# Design review: a minibinder against haloacid dehalogenase

The target is a haloacid dehalogenase, and the binder is a helical miniprotein of 88 residues.

Target sequence: MVRAIIFDLDDTLISEKKYIESGYQHISKLLSSRFNKDEHELYQLLIRLFNESSRNVFNRLLDKLEIIYTKDTIMELVEEYRSHLPAIELFDDVLPCLEFLKKKGIKLGIITDGYANAQRQKLDAVGAYNYFDKIIVTDELGREYWKPHPRAFEMIKETLNVEFEEIIYVGDNPKKDFYISSIYPIKTIRVSRENGVYNLTDYYENIKEDINIRSLNEMIEVLNI

Starting binder sequence: SMTLAEVRAEVAETEAELAEVLGEMEALTGSPGAYIENMQELAGFEALGEDDDDFDDDPLVRRFKKVKIKLDVLRFRREEAEAAEAAQ

In silico complex, binder last:
Amino acid sequence: MVRAIIFDLDDTLISEKKYIESGYQHISKLLSSRFNKDEHELYQLLIRLFNESSRNVFNRLLDKLEIIYTKDTIMELVEEYRSHLPAIELFDDVLPCLEFLKKKGIKLGIITDGYANAQRQKLDAVGAYNYFDKIIVTDELGREYWKPHPRAFEMIKETLNVEFEEIIYVGDNPKKDFYISSIYPIKTIRVSRENGVYNLTDYYENIKEDINIRSLNEMIEVLNI
Amino acid sequence: SMTLAEVRAEVAETEAELAEVLGEMEALTGSPGAYIENMQELAGFEALGEDDDDFDDDPLVRRFKKVKIKLDVLRFRREEAEAAEAAQ
């Protein structure tokens, strides 16, 4: 019997794309003021550079602008990006799903990877603490404990006072979200968001989700609860 | 399911494998901690969210994570088996 459902954050409850757009709007405003450049043009350039590659975006931006920079310059921009107050929302299907699950007496949690300050800003922005019984940001445990490490799932079991067989984990990323079912008897669901990583097929150690869905409305139907 | 003796043997083998990975890191940077910190710093320049896999693209970091996860799981299983034996 399912007694707890635990969710990933990025591309499961919120759009990673929207977070990135929010961050680049913040950075564009900062750089527009600092370098006397047009804010909108900076934003469009950041988006274009990111779409070409997600790597070294700030380095490539400053190269394009012919601005001399140091490692400290880049580290400062990364910190500004990660500490910004994101303009993001939960996906439209999230709150109806959480409300339904709470009415069924199901305990709710989050396990999320990512740099702690960025993940906490996301959680604050969407009011996650109002909806979830336990939230674990794995970076606060240490980088070695990011998924697929089982530690956060062990903490969820203990905190929520449930058995592993009573837990479902809902995530989006085959590289890290589904391997847990090979360690503990936790059921796994992959949610394939339109702008997410839904066409990834690179499963960590070839361990696939038990169920694939395209929205949390489908999860309610599949669980038949 | 593994016997207690089998779990203990696999723990020891995996500890040896971890020591090998840490030794390779030490050889490159003078300490495993310095190696990992260098890789995290590089990822920090490029990493803007959960889907940053530059840290995990480093072969030695990838090996470290795999061995560490295996070892932590085996140690948990050993503790369970020892507790079960003591309860008999």
């Amino acid at each position: 019997m399912v007694r707890a459902i635990i969710f990933d954050l990025d591309d499961t409850l919120i759009s990673e794309k929207k977070y990135i757009e929010s961050g680049y709007q913040h950075i564009s405003k900062l750089l527009s003021s600092r370098f006397n450049k047009d804010e909108h043009e900076l934003y469009q350039l950041l988006i274009r550079l990111f779409n070409e590659s997600s790597r070294n975006v700030f380095n490539r931006l400053l190269d394009k602008l012919e601005i001399i920079y140091t490692k400290d310059t880049i580290m400062e921009l990364v910190e500004e990006y990660r500490s910004h107050l994101p303009a993001i929302e939960l996906f439209d299907d999230v709150l109806p799903c959480l409300e339904f699950l709470k009415k069924k007496g199901i305990k709710l949690g989050i396990i999320t990877d990512g740099y702690a300050n960025a993940q906490r800003q996301k959680l604050d922005a969407v009011g996650a603490y109002n909806y979830f019984d336990k939230i674990i940001v794995t970076d606060e445990l240490g980088r070695e404990y990011w998924k697929p490490h089982p530690r956060a799932f062990e903490m969820i079991k203990e905190t929520l006072n449930v058995e592993f067989e009573e837990i479902i984990y809902v995530g989006d990323n085959p590289k890290k979200d589904f391997y847990i079912s090979s360690i503990y008897p936790i059921k796994t669901i992959r949610v394939s968001r339109e702008n997410g990583v839904y066409n990834l097929t690179d499963y960590y150690e070839n361990i696939k989700e038990d169920i694939n869905i395209r929205s949390l409305n489908e999860m309610i139907e599949v669980l038949n609860i | 399911s593994m016997t207690l003796a089998e779990v203990r043997a696999e723990v020891a083998e995996t500890e040896a494998e971890l020591a090998e990975v840490l030794g390779e890191m030490e050889a490159l940077t003078g300490s495993p901690g310095a190696y990992i910190e260098n890789m995290q710093e590089l990822a920090g320049f490029e990493a803007l969210g959960e889907d940053d896999d530059d840290f995990d693209d480093d072969p030695l970091v990838r090996r470290f994570k795999k061995v560490k996860i295996k070892l932590d799981v085996l140690r948990f299983r050993r503790e369970e088996a020892e507790a079960a034996e003591a309860a008999q």

The site spans helices and loops of the target. Binder helix 2 meets the helical stretch from target K71 to R82. The following binder loop and helix 3 lie among target residues that include R55, F58 and R143, while binder helix 4 crosses target P148, H149 and P150, with I183 and E205 nearby.

All structures and effects described here come from a structural model, so they are plausible predictions that no experiment has checked.

## 1. F55L

Replacing F55 in binder helix 3 with leucine leaves predicted affinity about the same. The phenylalanine rests against target R143, whereas the smaller leucine hardly reaches it, which suggests that this contact contributes little. The starting design remains the current lead.

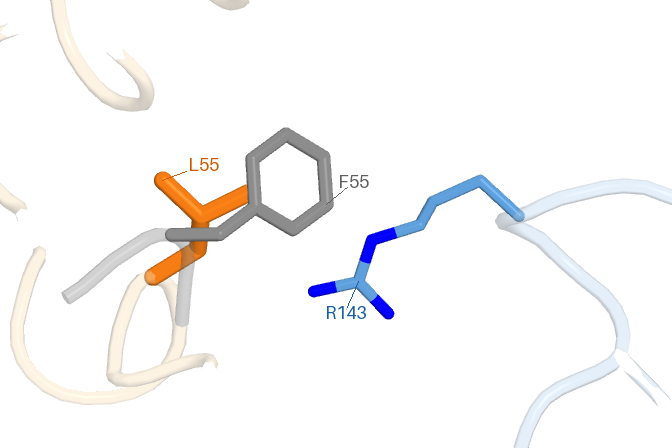
Binder edit F55L beside target R143, with the old side chain in gray, the new one in orange and the target in blue. Dashes in these pictures mark polar contacts in a single prediction; the text goes by what most predictions agree on, which may be fewer bonds.

## 2. G44Y

With G44Y in binder helix 2, predicted affinity increases sharply. Glycine only grazes target R82 and Y115. Tyrosine lies against both, as well as V78 and E79, and it hydrogen-bonds to E79 and, through its backbone, to R82. Binder F45 also settles against target V78.

The likely explanation is that the ring fills space glycine leaves empty, and that tyrosine's mix of aromatic surface and polar hydroxyl suits a partly charged patch. G44Y is carried forward.

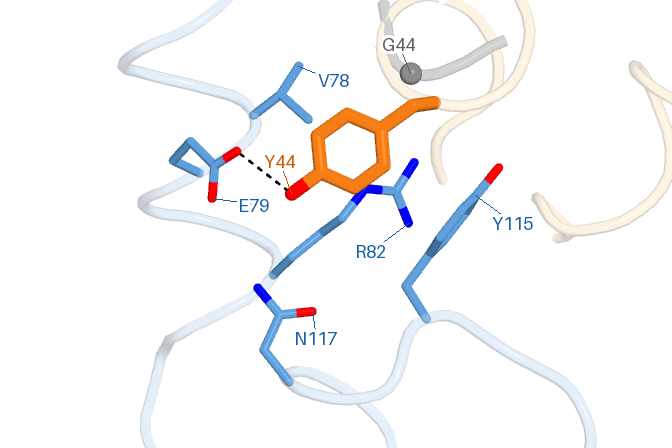
Binder edit G44Y with target V78, E79, R82, Y115 and N117.

## 3. F55L

F55L, now alongside binder Y44, makes no appreciable difference to predicted affinity. This time leucine keeps the contact with target R143, presumably because either hydrophobic side chain can lean on the arginine's carbon chain. The current lead keeps F55.

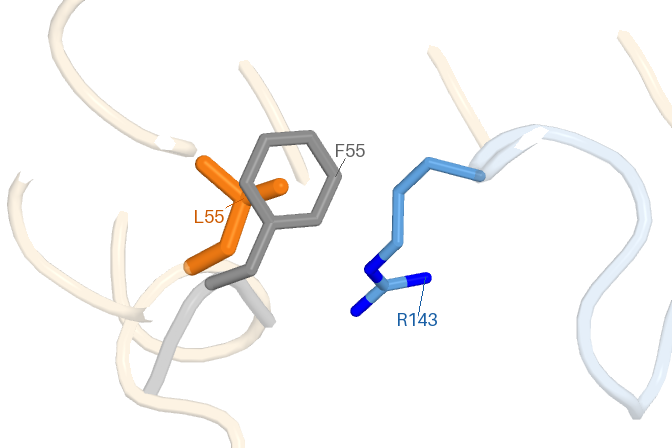
Binder edit F55L next to target R143.

## 4. L48G

Predicted affinity holds steady with L48G, in the binder loop after helix 2. Leucine's hydrophobic contacts with target F58 and V78 give way to a backbone hydrogen bond with target Y24. Binder F45 shifts from target V78 to K71, and binder A47 loses its backbone bond to target R82. The new contacts may offset the lost ones, and the edit is not kept.

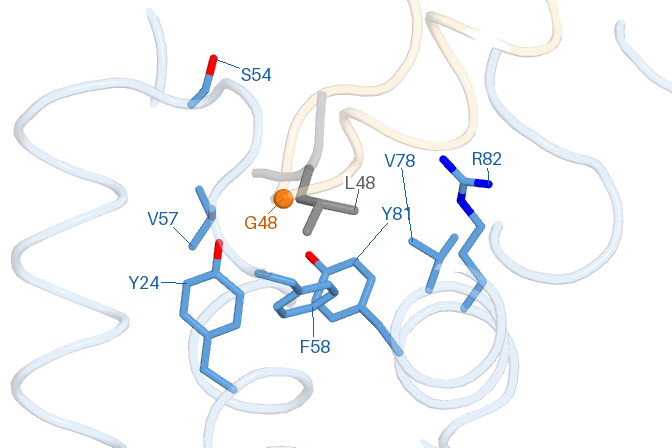
Binder edit L48G among target Y24, S54, V57, F58, V78, Y81 and R82.

## 5. A47S

A47S, in the same binder loop, leaves predicted affinity essentially unchanged. Both alanine and serine hydrogen-bond to target R82 through the backbone, so the added hydroxyl appears to offer nothing further. A47 stays.

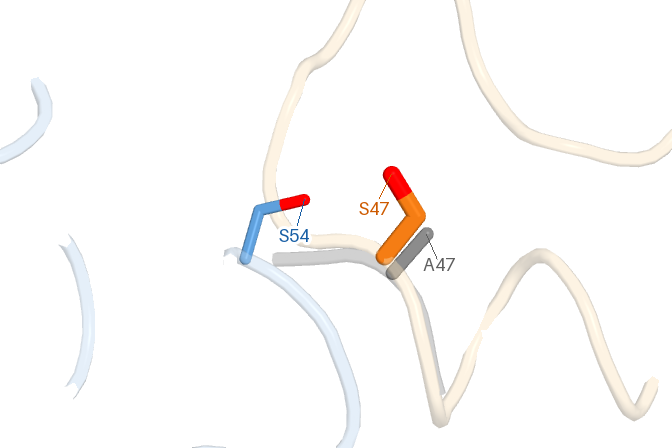
Binder edit A47S near target S54.

## 6. E50P

Predicted affinity increases when binder loop residue E50 becomes proline. Glutamate makes only glancing contact with target E16 and F50, while proline nestles against both and against I20. Elsewhere, binder Y44 gains a hydrogen bond to target N117 and binder D52 a salt bridge to target R82, although binder D53 approaches the similarly charged target D113.

A compact, uncharged ring probably suits this hydrophobic and acidic spot better than a carboxylate, and it may also steady the loop. E50P joins G44Y in the current lead.

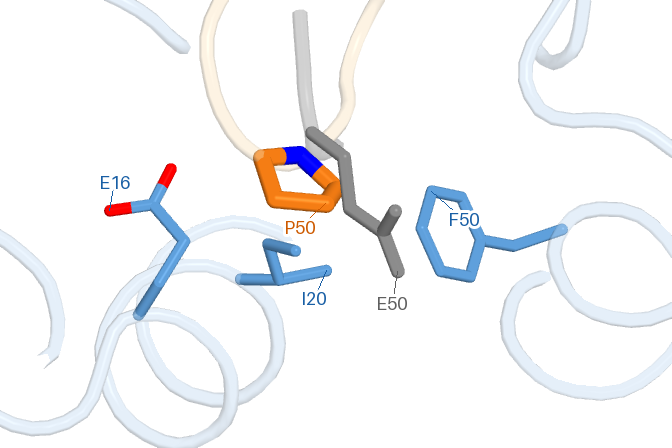
Binder edit E50P with target E16, I20 and F50.

## 7. K66R

Exchanging K66 for arginine in binder helix 4 has little effect on predicted affinity. Lysine forms a salt bridge with target E205, whereas arginine, despite its equal charge, only skims Y204 and E205. The bond from binder Y44 to target N117 disappears, as does the close approach of binder D53 to target D113. The salt bridge seems dispensable, but the edit brings no gain and is dropped.

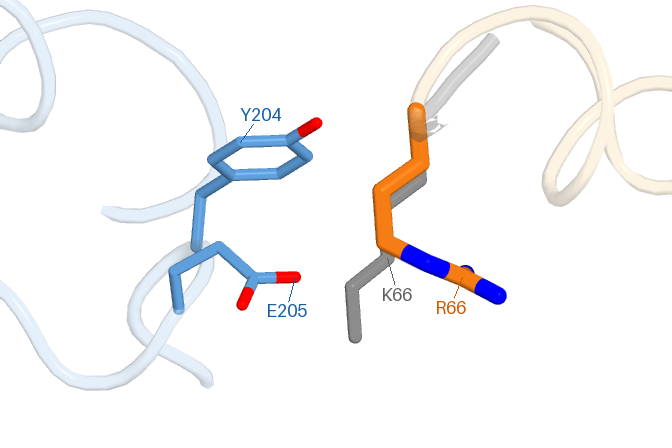
Binder edit K66R beside target Y204 and E205.

## 8. A43T

With A43T in binder helix 2, predicted affinity decreases. Neither residue does more than brush target R82 and Y115, so direct contacts do not explain the result. However, binder Y44 loses its bond to target N117 and binder D52 its salt bridge to target R82, even as binder D53 moves clear of target D113. Threonine is β-branched and less suited to a helix, so it may disturb the local fit. The current lead retains alanine.

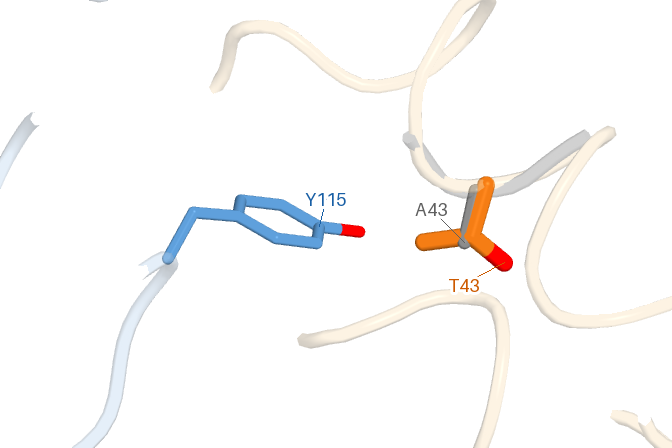
Binder edit A43T near target Y115.

## 9. F45L

F45L, also in binder helix 2, produces no clear change in predicted affinity. Phenylalanine sits against target M75 and V78, and leucine against K71 and M75. Binder Y44 picks up target M75 but loses N117, and the backbone of binder L48 trades a bond with target S54 for one with Y81. This surface seems to accept either hydrophobic residue, and F45 stays.

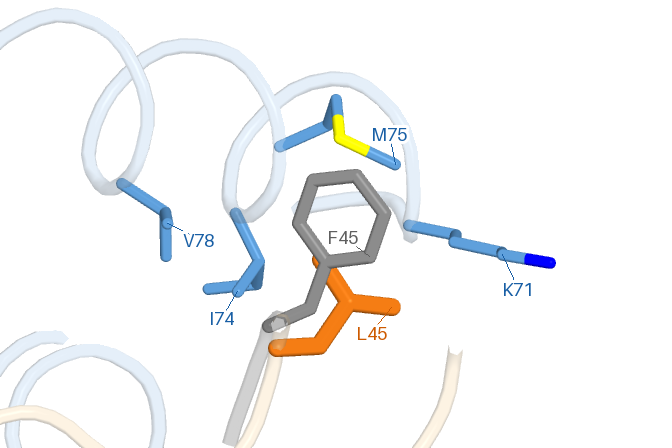
Binder edit F45L with target K71, I74, M75 and V78.

## 10. I69D

Predicted affinity stays level with I69D in binder helix 4. Isoleucine contacts target P148 and H149, while aspartate keeps only H149. Binder K65 gains hydrogen bonds to the backbone of target E144 and W146, which may compensate, though binder D52 draws near the acidic target E16. A hydrophobic side chain appears optional here, but the edit is not adopted.

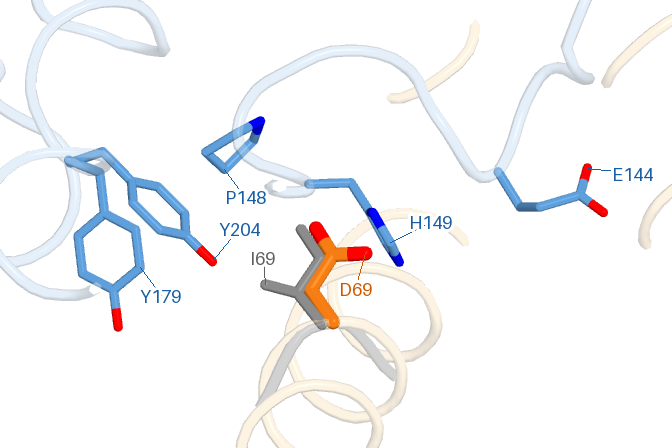
Binder edit I69D among target E144, P148, H149, Y179 and Y204.

## 11. I69K

I69K, at the same binder position, decreases predicted affinity. Lysine gives up target P148, contacts H149 and P150, and hydrogen-bonds to Y204, while binder K68 gains a bond to target Y145. Farther away, binder P50 loses target I20 and F50, and binder D52 loses its salt bridge to target R82. Accommodating the longer side chain may shift the binder at the expense of these distant contacts. I69 is retained.

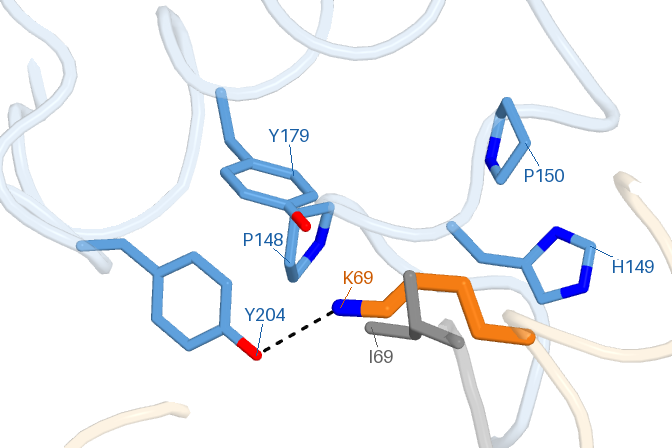
Binder edit I69K with target P148, H149, P150, Y179 and Y204.

## 12. F76K

F76K, farther along binder helix 4, increases predicted affinity. Phenylalanine leans on target Y184, whereas lysine lies against target E154. No salt bridge is seen, but a flexible, positive side chain plausibly suits the surroundings of that glutamate better than an aromatic ring. The current lead now carries G44Y, E50P and F76K.

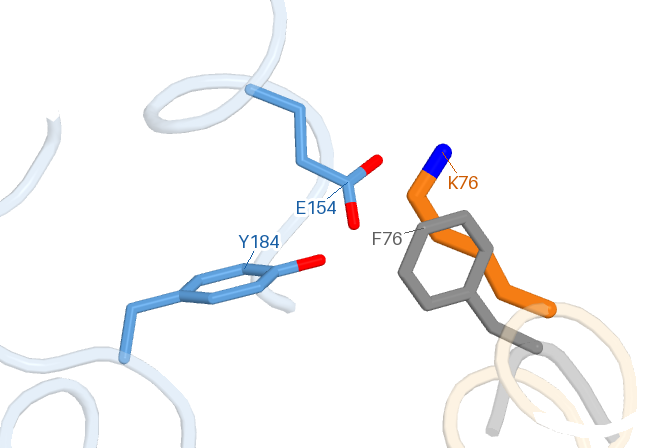
Binder edit F76K with target E154 and Y184.

## 13. I69F

Predicted affinity decreases steeply with I69F in binder helix 4. Phenylalanine keeps isoleucine's contacts with target P148 and H149 and adds P150, Y179 and I183. Meanwhile, binder D51 loses its hydrogen bond to target S54, and binder D53 its salt bridge to target K176.

Touching more of the target need not mean fitting it better. Since compact aspartate is tolerated while lysine and phenylalanine are costly, room at this position is probably limited. The edit is set aside.

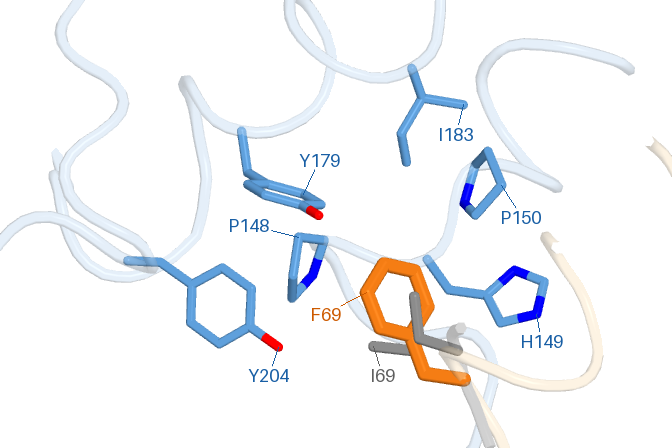
Binder edit I69F among target P148, H149, P150, Y179, I183 and Y204.

## 14. K65H

After K65H in binder helix 4, predicted affinity is much as before. Lysine hydrogen-bonds to the backbone of target K147 but sits near the positive R143, while histidine rests on target E144 instead. Hydrogen bonds from binder P50 to target Y198 and from binder D51 to target S54 also lapse. Reduced repulsion may balance these losses, and K65 stays.

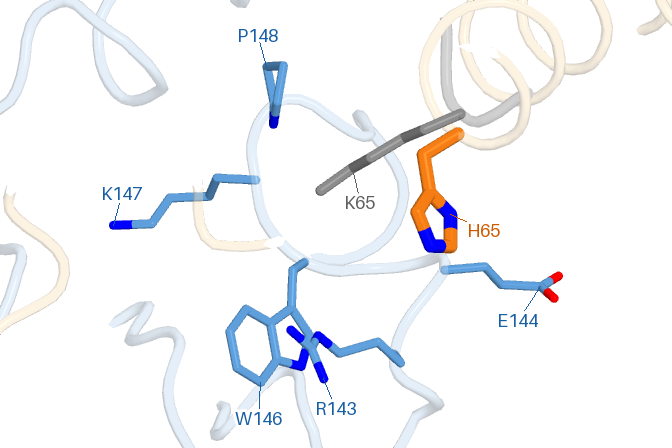
Binder edit K65H with target R143, E144, W146, K147 and P148.

## 15. K66R

K66R, this time in a binder carrying K76, scarcely moves predicted affinity. Lysine's close contact and salt bridge with target E205 give way to a light touch on Y204 and E205. Binder P50 also loses its contact with target V197 and its backbone bond to Y198. As in round 7, the salt bridge seems to matter little, and the current lead is unchanged.

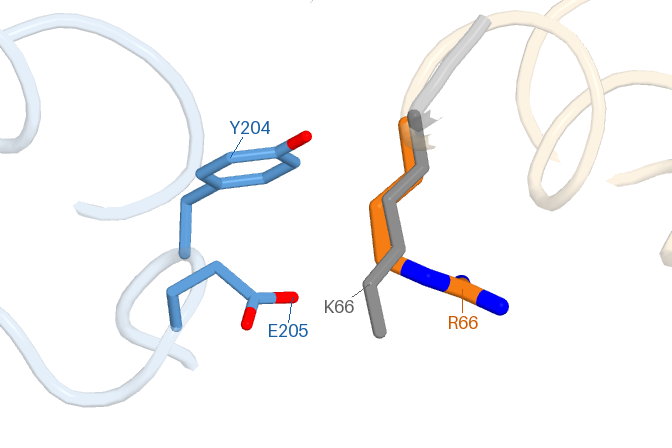
Binder edit K66R next to target Y204 and E205.

## 16. K68R

The edit K68R in binder helix 4 is neutral for predicted affinity. Neither side chain makes lasting contact with the target, and the charge is preserved. The hydrogen bond from binder D51 to target S54 is lost without evident cost. K68 is kept.

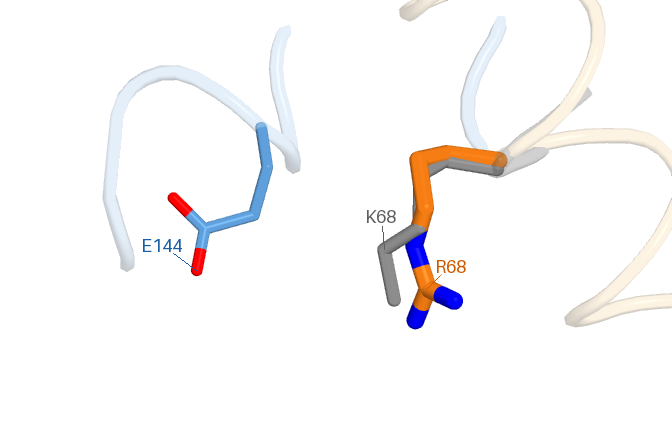
Binder edit K68R with target E144.

## 17. Y44G

When Y44G returns glycine to binder helix 2, predicted affinity decreases greatly. Close contact with target V78, E79, R82 and Y115 fades, and the hydrogen bonds to E79 and R82 vanish. Binder F45 slips from target V78 to K71, binder L48 loses its backbone bond with target S54, and binder D52 its salt bridge to target R82.

This mirrors round 2 and suggests that the tyrosine both anchors the helix and organizes nearby contacts. Y44 remains.

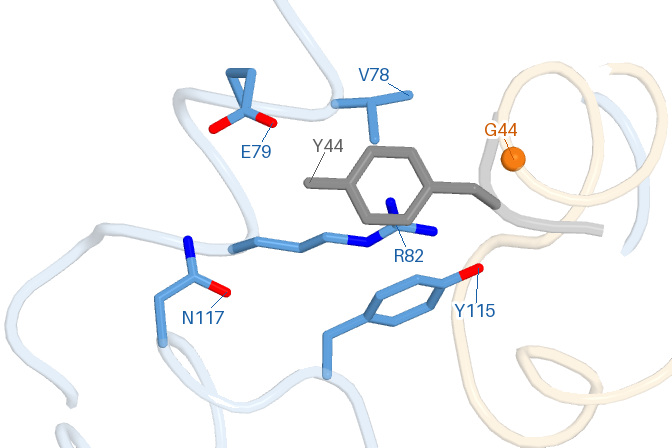
Binder edit Y44G with target V78, E79, R82, Y115 and N117.

## 18. K65A

Trimming K65 to alanine in binder helix 4 leaves predicted affinity roughly where it was. Alanine has no persistent target contact, so both the bond to the target K147 backbone and the repulsion from target R143 disappear. As with histidine, the effects may cancel, and the edit is not carried forward.

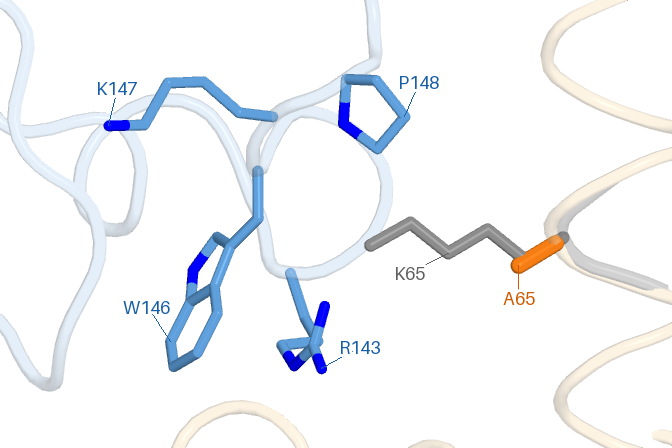
Binder edit K65A with target R143, W146, K147 and P148.

## The final design and what the target favors

The best-ranked variant combines G44Y, E50P and F76K, and its predicted affinity is far higher than that of the starting design. Its interface is modelled with confidence.

Final binder sequence: SMTLAEVRAEVAETEAELAEVLGEMEALTGSPGAYIENMQELAYFEALGPDDDDFDDDPLVRRFKKVKIKLDVLRKRREEAEAAEAAQ

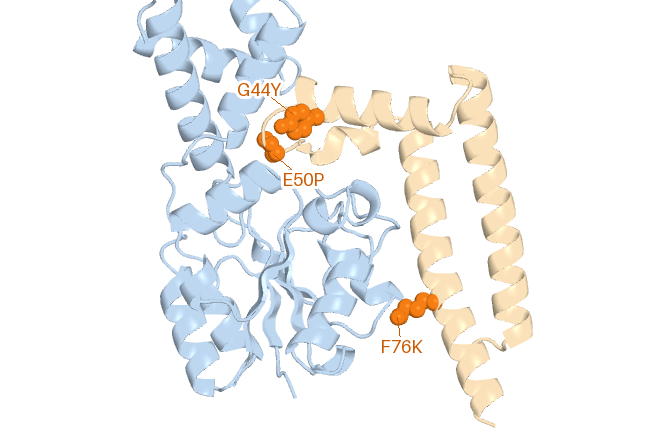
The whole final complex, with the target in pale blue, the binder in pale orange and side chains that differ from the start as orange spheres.

Above all, the predictions favor tyrosine at binder position 44, covering target V78, E79, R82 and Y115 and hydrogen-bonding to E79. They also favor compact, uncharged proline at binder position 50, against target E16, I20 and F50, and lysine over phenylalanine at binder position 76, beside target E154.

Around these positions, acidic binder residues pair with basic target ones: E41 with K71, D52 with R82, D53 with K176, and D54 and D57 with R55. None of these acids is edited, so their individual worth is unknown. Binder positions 45, 47, 48, 55, 65, 66 and 68 tolerate the single substitutions tried, without predicted gain.

The predictions argue against glycine at binder position 44, glutamate at 50, threonine in place of alanine at 43, and long or bulky side chains at 69. At that last position they favor a residue of modest size, such as isoleucine, since the extra local contacts of lysine and phenylalanine come with losses elsewhere in the interface.